Mutating an antibody Fv against a Bacillaceae thioredoxin

The surface covered by this antibody Fv lay mainly along two helices of its target, a thiol reductase thioredoxin from Bacillaceae, and took in a neighbouring loop. It offered a nonpolar patch of methionine, phenylalanine and proline side chains, bordered by acidic residues. All structures and binding effects described here were computed, and none was measured.

Target sequence: MSKQLIKLYQPACNPCTMVSNFLNDQGIEHNSIDVTENPDVAAQYGIMSTPVTILLDEGVEIQRSNGFNPPELEEMVEKLKS

Starting Fv: VH: QVQLQESGPGLVKPSETLSLTCTVSGFSVSKSSLHWVRQAPGKGLEWLGVIKSGGETTYNTPFTSRLTISVDTSKNQFSLKLSSVTAADTAVYYCARSKFGYLGHWGQGTLVTVSS VL: EIVLTQSPDFQSVTPKEKVTITCRASQSGPLYVHWYQQKPDQSPKLLIKHASILLSGIPSRFSGSGSGTDFTLTINSLEAEDAATYYCQQSNNYPTTFGQGTKLEIK

Here is the predicted structure of the unmutated complex.
């Protein structure tokens, strides 16, 4: 239970929806954070654009994927399940 | 070893219901996205629908009124029912498992002929 | 619905030549396709996932590229066993769709 996925997104963002659909199609639990409502979180992770998907291990970032990138997302999900 | 195998009658009469079962091993039907795809003789692949790991189904638009995909967790099987068939439904029917959208595992396919 | 159009529909090819098959999507945006090989009387076999990632056990003469709306499957130095019909598939949106297929024959 040490790893989790978070997705930093904004409304009206087609690639953000693509990431959600990709993860939800596989039943992958993740925490979605709206950066327009949470600018402090965007600043904390240094977000310049959305979506950004971040794999955390014990609260520490070990990997991120910018935009909709299925190869990176699949790799991150496999690490989440290990 | 992940395996999928279709079974069911090879001949169905017009206006009746086509019913197929896919028996799977090496994974649980309740934890996978499972698809039916068909191929009319000499034609391309036609996606019919999916049942996702949670039970939600999505069907291709031409089939929404005639198609039912369901799962039987106790037998580790999922099934297809296609009502009111015509000769146009004659095809090889495949079951398949997706992972991240791609169909990595396919059954061998079973030919269903719709004929009087 | 995203329509995938493959080109060519059919190609007769000499062994050891390079073959290029294209797949064009009707919708722009970040899209990835998957490539399948189907031999007569066989199930489709996944060759390439996510446009460019070669599956384990698939010969290295196969490669994929592209993004957005234009994708390519390449077979370097074609072998006789590569005679088959090839399909692209998108899984970005339901209904998931396949291209119409490209049949390769050996001269």
């Amino acid at each position: 239970m040490s790893k989790q996925l978070i997705k930093l997104y904004q409304p009206a963002c087609n690639p953000c929806t693509m990431v959600s659909n990709f993860l939800n199609d596989q039943g992958i639990e993740h925490n979605s954070i709206d950066v327009t409502e949470n600018p402090d979180v965007a600043a904390q992770y240094g977000i310049m654009s959305t979506p950004v998907t971040i794999l955390l291990d014990e609260g520490v970032e070990i990997q991120r994927s910018n935009g909709f990138n299925p190869p990176e997302l699949e790799e991150m999900v496999e690490k989440l399940k290990s | 070893q992940v395996q999928l195998q279709e079974s069911g009658p090879g001949l169905v009469k017009p206006s009746e219901t086509l019913s197929l079962t896919c028996t799977v091993s090496g994974f649980s039907v309740s934890k996978s996205s499972l698809h039916w795809v068909r191929q009319a003789p000499g034609k391309g692949l036609e996606w019919l629908g999916v049942i996702k790991s949670g039970g939600e189904t999505t069907y291709n638009t031409p089939f929404t009124s005639r198609l039912t995909i369901s799962v039987d967790t106790s037998k580790n099987q999922f099934s297809l029912k296609l009502s009111s068939v015509t000769a146009a439904d004659t095809a090889v029917y495949y079951c398949a498992r997706s992972k991240f959208g791609y169909l990595g595992h396919w059954g061998q396919g079973t030919l269903v002929t719709v004929s009087s | 619905e995203i329509v995938l159009t493959q080109s060519p529909d059919f190609q007769s090819v000499t062994p050891k030549e390079k073959v290029t098959i294209t797949c064009r999507a009707s919708q722009s945006g970040p899209l990835y396709v998957h490539w399948y090989q189907q031999k007569p009387d066989q199930s489709p076999k996944l060759l390439i996932k996510h446009a460019s990632i070669l599956l384990s056990g698939i010969p290295s003469r196969f490669s994929g590229s592209g993004s957005g709306t234009d994708f390519t499957l390449t077979i370097n130095s074609l072998e006789a066993e590569d005679a088959a019909t090839y399909y692209c598939q998108q899984s970005n949106n339901y209904p998931t769709t396949f291209g119409q297929g490209t049949k390769l024959e050996i001269k």

The prefixes H: and L: mark the binder's heavy and light chains, and residues without a prefix belong to the target. Numbering is sequential along each chain. Each round mutated the current lead, the best design up to that point, and was judged against it.

Round 1 introduced L:H50M/L:Y94R. L:H50, in CDR-L2, rested against P70 and P71 and hydrogen-bonded to E74, while L:Y94, in CDR-L3, hydrogen-bonded to D25. Predicted binding regressed from that of the starting design, which remained the lead. The variant could not be placed reliably on the target, leaving its contacts unknown. Methionine cannot reproduce histidine's hydrogen bond to a carboxylate, but either mutation could have been responsible.

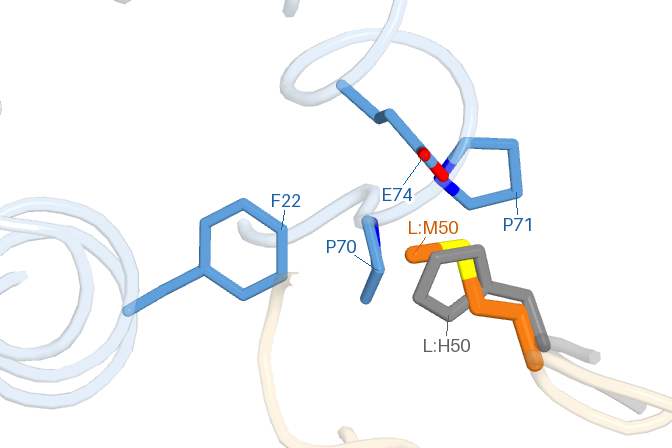
L:H50M beside target residues F22, P70, P71 and E74, with the old side chain in gray, the new one in orange and the target's residues in blue. Throughout, dashed lines are the polar contacts of just the one model drawn; only those that persist from model to model count as bonds in the text.

Round 2 tried H:F100S/L:H50Q. The ring of H:F100, in CDR-H3, lay against F22, Q26, E74 and V77, spanning both helices, and L:H50 met P70, P71 and E74. The variant's affinity was estimated to be far lower than the current lead's, and it was dropped. No dependable binding geometry emerged. Serine is too small and polar to fill a phenyl ring's place, a plausible cause that could not be separated from the loss of the histidine.

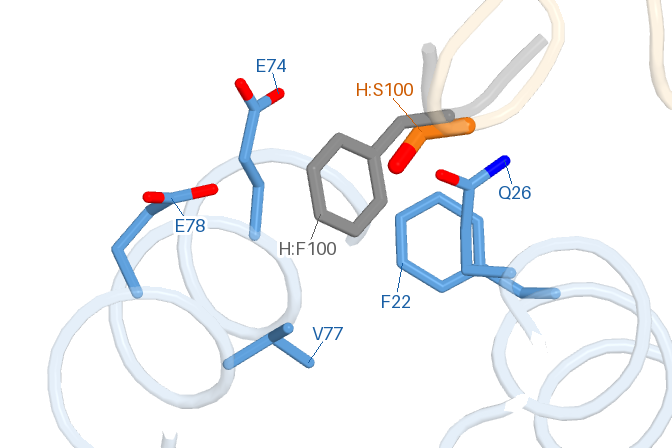
H:F100S among F22, Q26, E74, V77 and E78, with the variant superimposed on the earlier design's pose.

Round 3 made L:P30Y in CDR-L1, where the proline touched the nonpolar side chains of M18 and F68. Once this mutation was made, the modelled interaction was strengthened, and the variant became the current lead. The tyrosine held no consistent contact with the target in this model, so direct contacts did not explain the gain. Removing proline's backbone constraint may have let the loop settle differently.

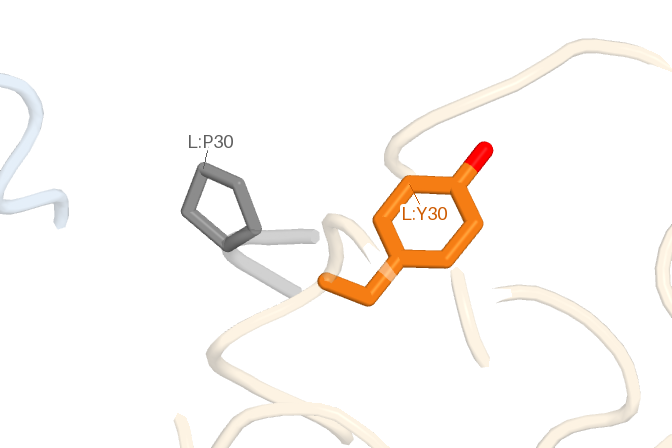
L:P30Y, with the old binder superimposed on the new pose and no target residue near enough to be drawn.

Round 4 turned to H:K52Q in CDR-H2. In the current lead, this lysine formed a salt bridge with D25. With glutamine engineered in, the Fv was predicted to be a looser partner, so lysine stayed. H:Q52 still hydrogen-bonded to D25, but a backbone hydrogen bond from H:F100 to Q26 disappeared. A neutral amide probably offered this aspartate less than a positive charge had.

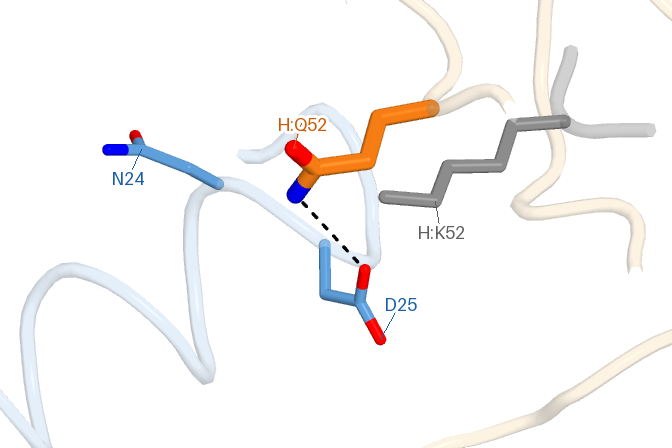
H:K52Q next to N24 and D25.

Round 5 brought L:G29R/L:Y32R into CDR-L1. L:G29 only grazed M18, whereas L:Y32 lay against P70 and P71. The prediction was a large regression from the current lead, and neither mutation was kept. The modelling did not settle on a trustworthy complex. Long, charged side chains probably suited this nonpolar patch poorly, although the share owed to each was unknown.

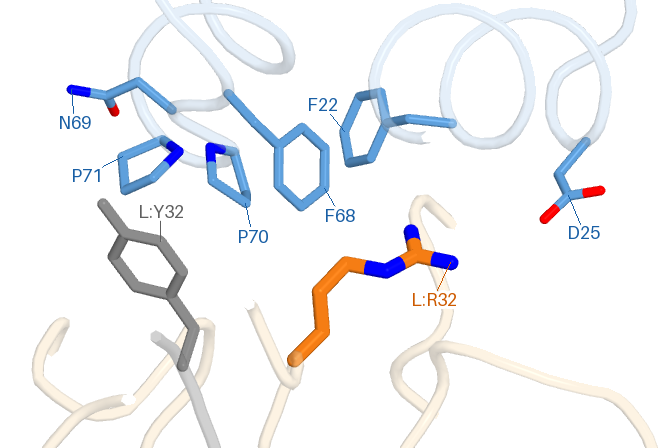
L:Y32R with F22, D25, F68, N69, P70 and P71.

Round 6 combined H:G104S/L:I53Y. H:G104, in CDR-H3, had no lasting contact with the target, and L:I53, in CDR-L2, leaned on P71. Affinity was estimated to be lower than that of the current lead, which was retained. The variant's position was too uncertain for contacts to explain this. Tyrosine may have been too bulky beside P71, or serine may have disturbed a loop shape that relied on glycine.

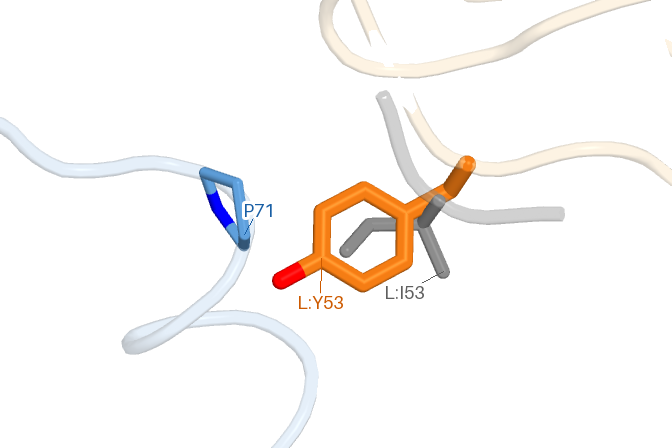
L:I53Y beside P71.

Round 7 tested H:S33N/L:S91G. H:S33, in CDR-H1, just brushed D25 and Q26, and L:S91, in CDR-L3, made no regular contact. With both mutations made, the predicted interaction was greatly strengthened, and they joined L:P30Y in the current lead. H:N33 hydrogen-bonded to both the backbone and the side chain of D25, while L:G91 stayed clear of the target. The gain came despite the loss of the H:K52 salt bridge to D25 and the H:F100 backbone bond to Q26. Asparagine's longer reach offered a likely explanation, but this round alone could not divide the credit.

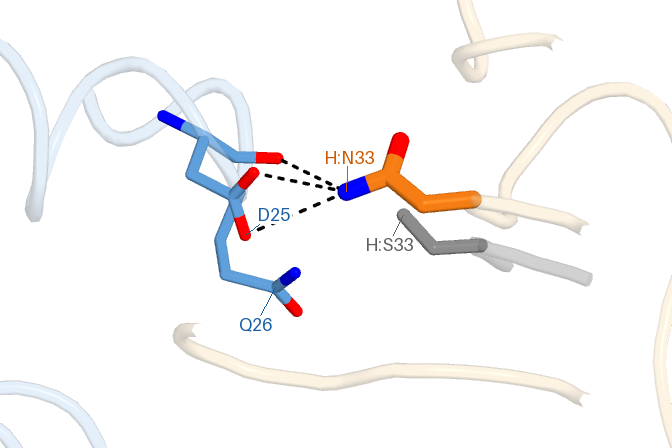
H:S33N next to D25 and Q26.

Round 8 introduced H:N33H/H:K99R. H:N33 held D25 through hydrogen bonds, and H:K99, in CDR-H3, formed a salt bridge with E78. The resulting Fv was expected to be a looser partner and was set aside. Histidine kept the bonds to D25 and packed against it, and arginine kept the bridge to E78 but came close to the positively charged K81. Elsewhere, H:K52 regained its salt bridge to D25 and L:H50 lost contact with F22. Repulsion from K81 may have contributed, as may a poorer fit of histidine at D25.

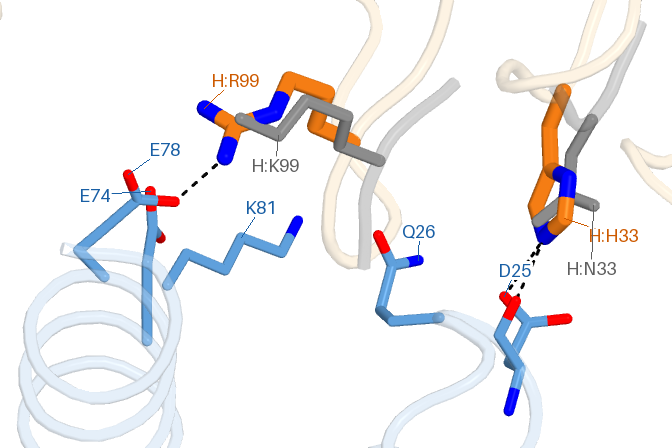
H:N33H/H:K99R with D25, Q26, E74, E78 and K81.

Round 9 tried H:K99R/L:G29V, changing the lysine paired with E78 and the glycine at the edge of M18. Computed binding fell far behind the current lead, and the variant was discarded. No reliable arrangement of the complex was found. That had also happened when L:G29 was replaced in round 5, hinting that the loop needed glycine's small size or flexibility, but both variants carried another mutation.

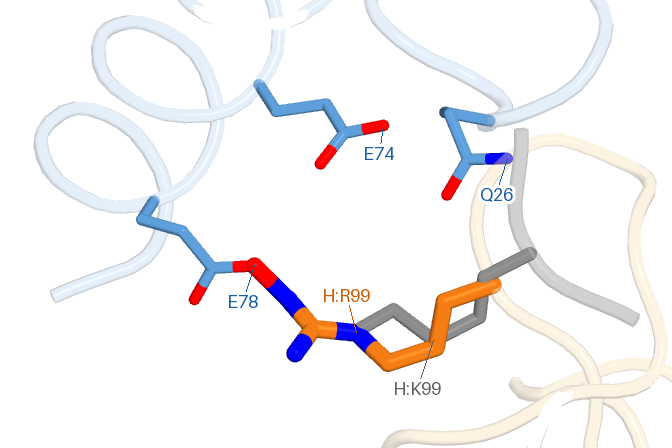
H:K99R near Q26, E74 and E78.

Round 10 made L:Y32L alone. In the current lead, this tyrosine sat against F68 and P70. The variant's affinity was estimated to be far lower, so tyrosine was retained. Leucine reached P70 but not F68, and across the interface H:N33 lost its bond to the D25 side chain while H:K52 recovered its salt bridge. Being nonpolar was apparently not enough here: a broad aromatic ring could probably cover phenylalanine and proline together in a way that a shorter, branched side chain could not.

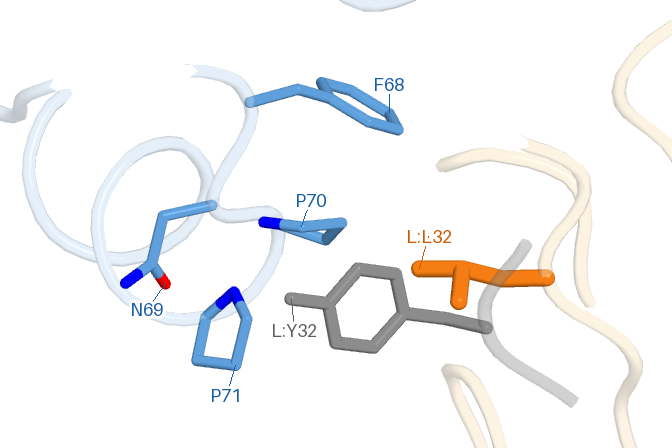
L:Y32L beside F68, N69, P70 and P71.

Round 11 combined H:K99R/L:Y32L, altering the lysine that bridged to E78 and the ring that covered F68 and P70. Once these were made, the modelled interaction was severely undermined, and the current lead stood. Arginine again paired with E78 close to K81, and leucine again touched only P70. L:H50 also lost F22, although H:K52 and L:Y94 gained polar contacts with D25 and the H:F100 backbone bonded to Q26. The leucine had been enough for a large loss on its own, and the added polar contacts evidently did not compensate.

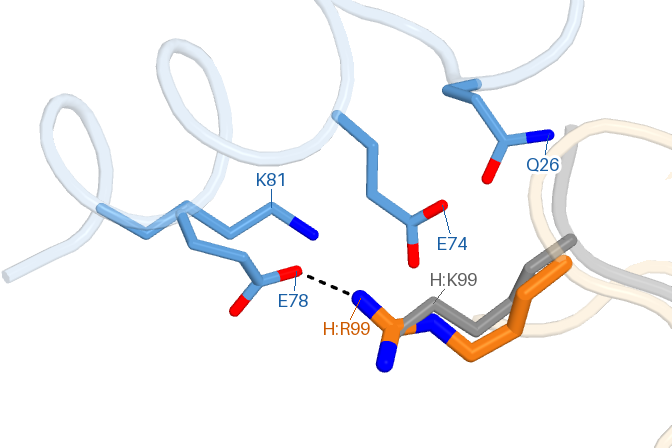
H:K99R with Q26, E74, E78 and K81.

Round 12 placed H:S53Y in CDR-H2, where the serine had no persistent contact with the target. With tyrosine engineered in, the Fv was predicted to be an essentially unchanged partner, and the mutation was not carried forward. The new side chain lay against Q26 and G27 and hydrogen-bonded to the G27 backbone. At the rim of the site, such contacts may only have repaid the cost of shedding water and immobilising a large side chain.

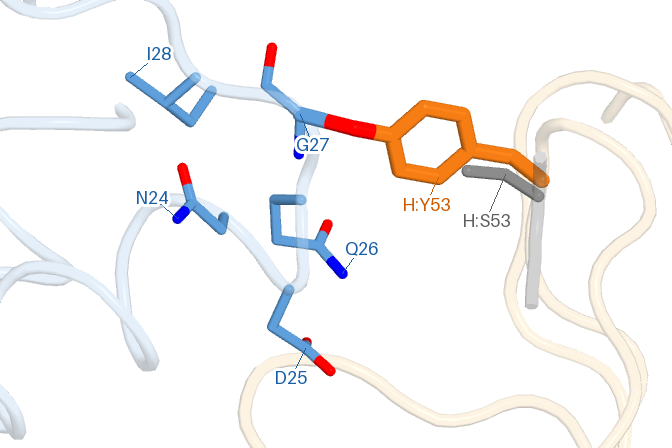
H:S53Y alongside N24, D25, Q26, G27 and I28.

Round 13 tested L:K49R, at a framework lysine that formed a salt bridge with E74. Predicted binding was a step back from the current lead, which kept its lysine. Arginine preserved the bridge and packed against E74, while H:Y102 in CDR-H3 lost its own packing there. H:K52 and L:Y94 gained polar contacts with D25, as did the H:F100 backbone with Q26. The larger guanidinium group may have crowded a glutamate already surrounded by binder side chains.

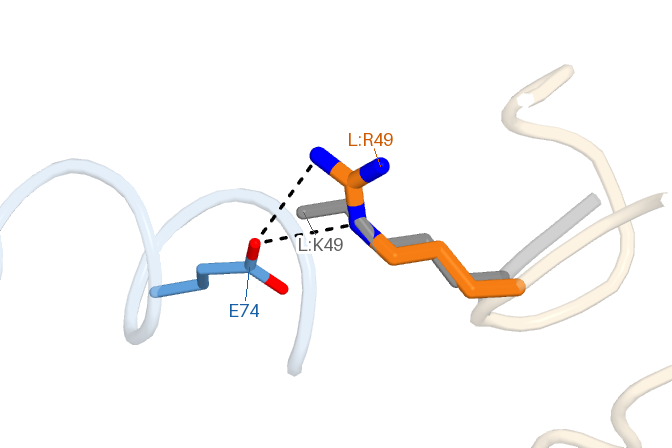
L:K49R beside E74.

Round 14 introduced H:S53Y/L:N92F. H:S53 did not steadily engage the target, and L:N92, in CDR-L3, touched M18. Affinity was estimated to be close to that of the current lead, and neither mutation was adopted. H:Y53 rested on G27 and bonded to its backbone, and L:F92 reached F68 as well as M18. Since the tyrosine alone had made little difference, the phenylalanine was probably tolerated without adding much.

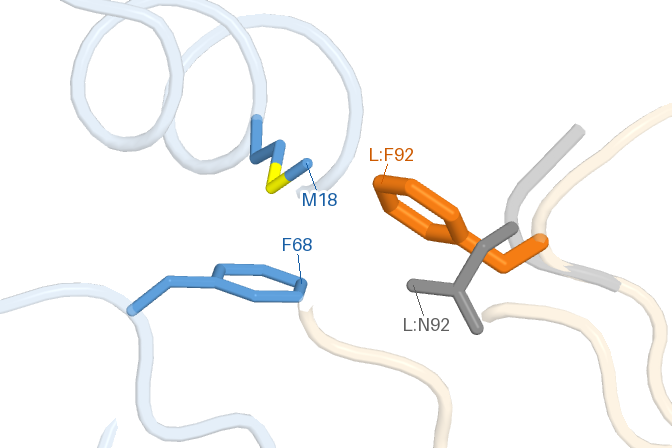
L:N92F next to M18 and F68.

Round 15 made H:N33S, restoring the starting residue where asparagine bonded to the backbone and side chain of D25. With serine back, the computed interaction was greatly weakened, so asparagine stayed. Serine scarcely reached D25, and the return of the H:K52 salt bridge did not make up the difference. Because L:G91 remained in place, this reversal isolated the asparagine and suggested that it had supplied much of the gain in round 7.

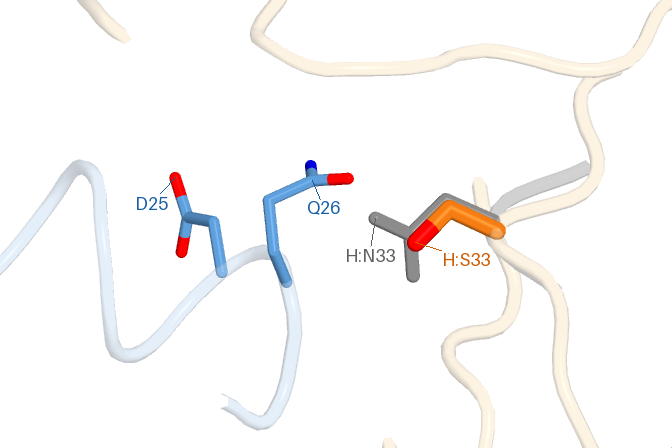
H:N33S beside D25 and Q26.

The best design overall was the lead from round 7, carrying H:S33N/L:P30Y/L:S91G. It was predicted to bind far better than the starting Fv, and its interface was modelled with moderate confidence. In this complex L:Y30 lay against P15, M18 and F68, contacts it had not shown when first introduced.

Final Fv: VH: QVQLQESGPGLVKPSETLSLTCTVSGFSVSKSNLHWVRQAPGKGLEWLGVIKSGGETTYNTPFTSRLTISVDTSKNQFSLKLSSVTAADTAVYYCARSKFGYLGHWGQGTLVTVSS VL: EIVLTQSPDFQSVTPKEKVTITCRASQSGYLYVHWYQQKPDQSPKLLIKHASILLSGIPSRFSGSGSGTDFTLTINSLEAEDAATYYCQQGNNYPTTFGQGTKLEIK

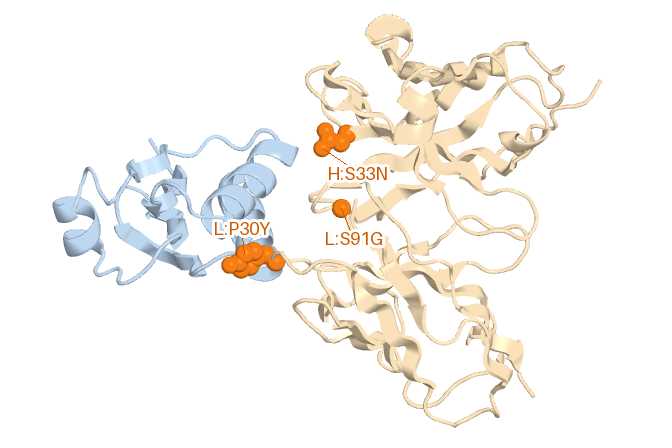
The whole final complex, with the target in pale blue, the binder in pale orange and the side chains that differ from the start as orange spheres.

Taken together, the predictions favored aromatic rings over the target's nonpolar patch and closely fitted polar groups at its acidic border. The clearest evidence supported asparagine at H:33, bonded to D25, and tyrosine at L:32, covering F68 and P70. Single mutations also favored tyrosine over proline at L:30, lysine over arginine at L:49 beside E74 and, in an earlier lead, lysine over glutamine at H:52. The best design retained H:F100 across the helices, H:K99 at E78, L:H50 and L:I53 at the prolines, and glycine at L:29, though these were only changed in pairs. H:Y102, bonded to E74, was never varied.

The predictions argued against shortening the side chain at H:33, giving up the aromatic rings, or assuming that arginine could replace lysine near the crowded E74 or the positive K81. Extra rings at H:53 and L:92 added contacts without a clear gain in predicted affinity. What the models favored was a side chain of suitable reach and shape at D25 and over F68 and P70, more than a larger footprint.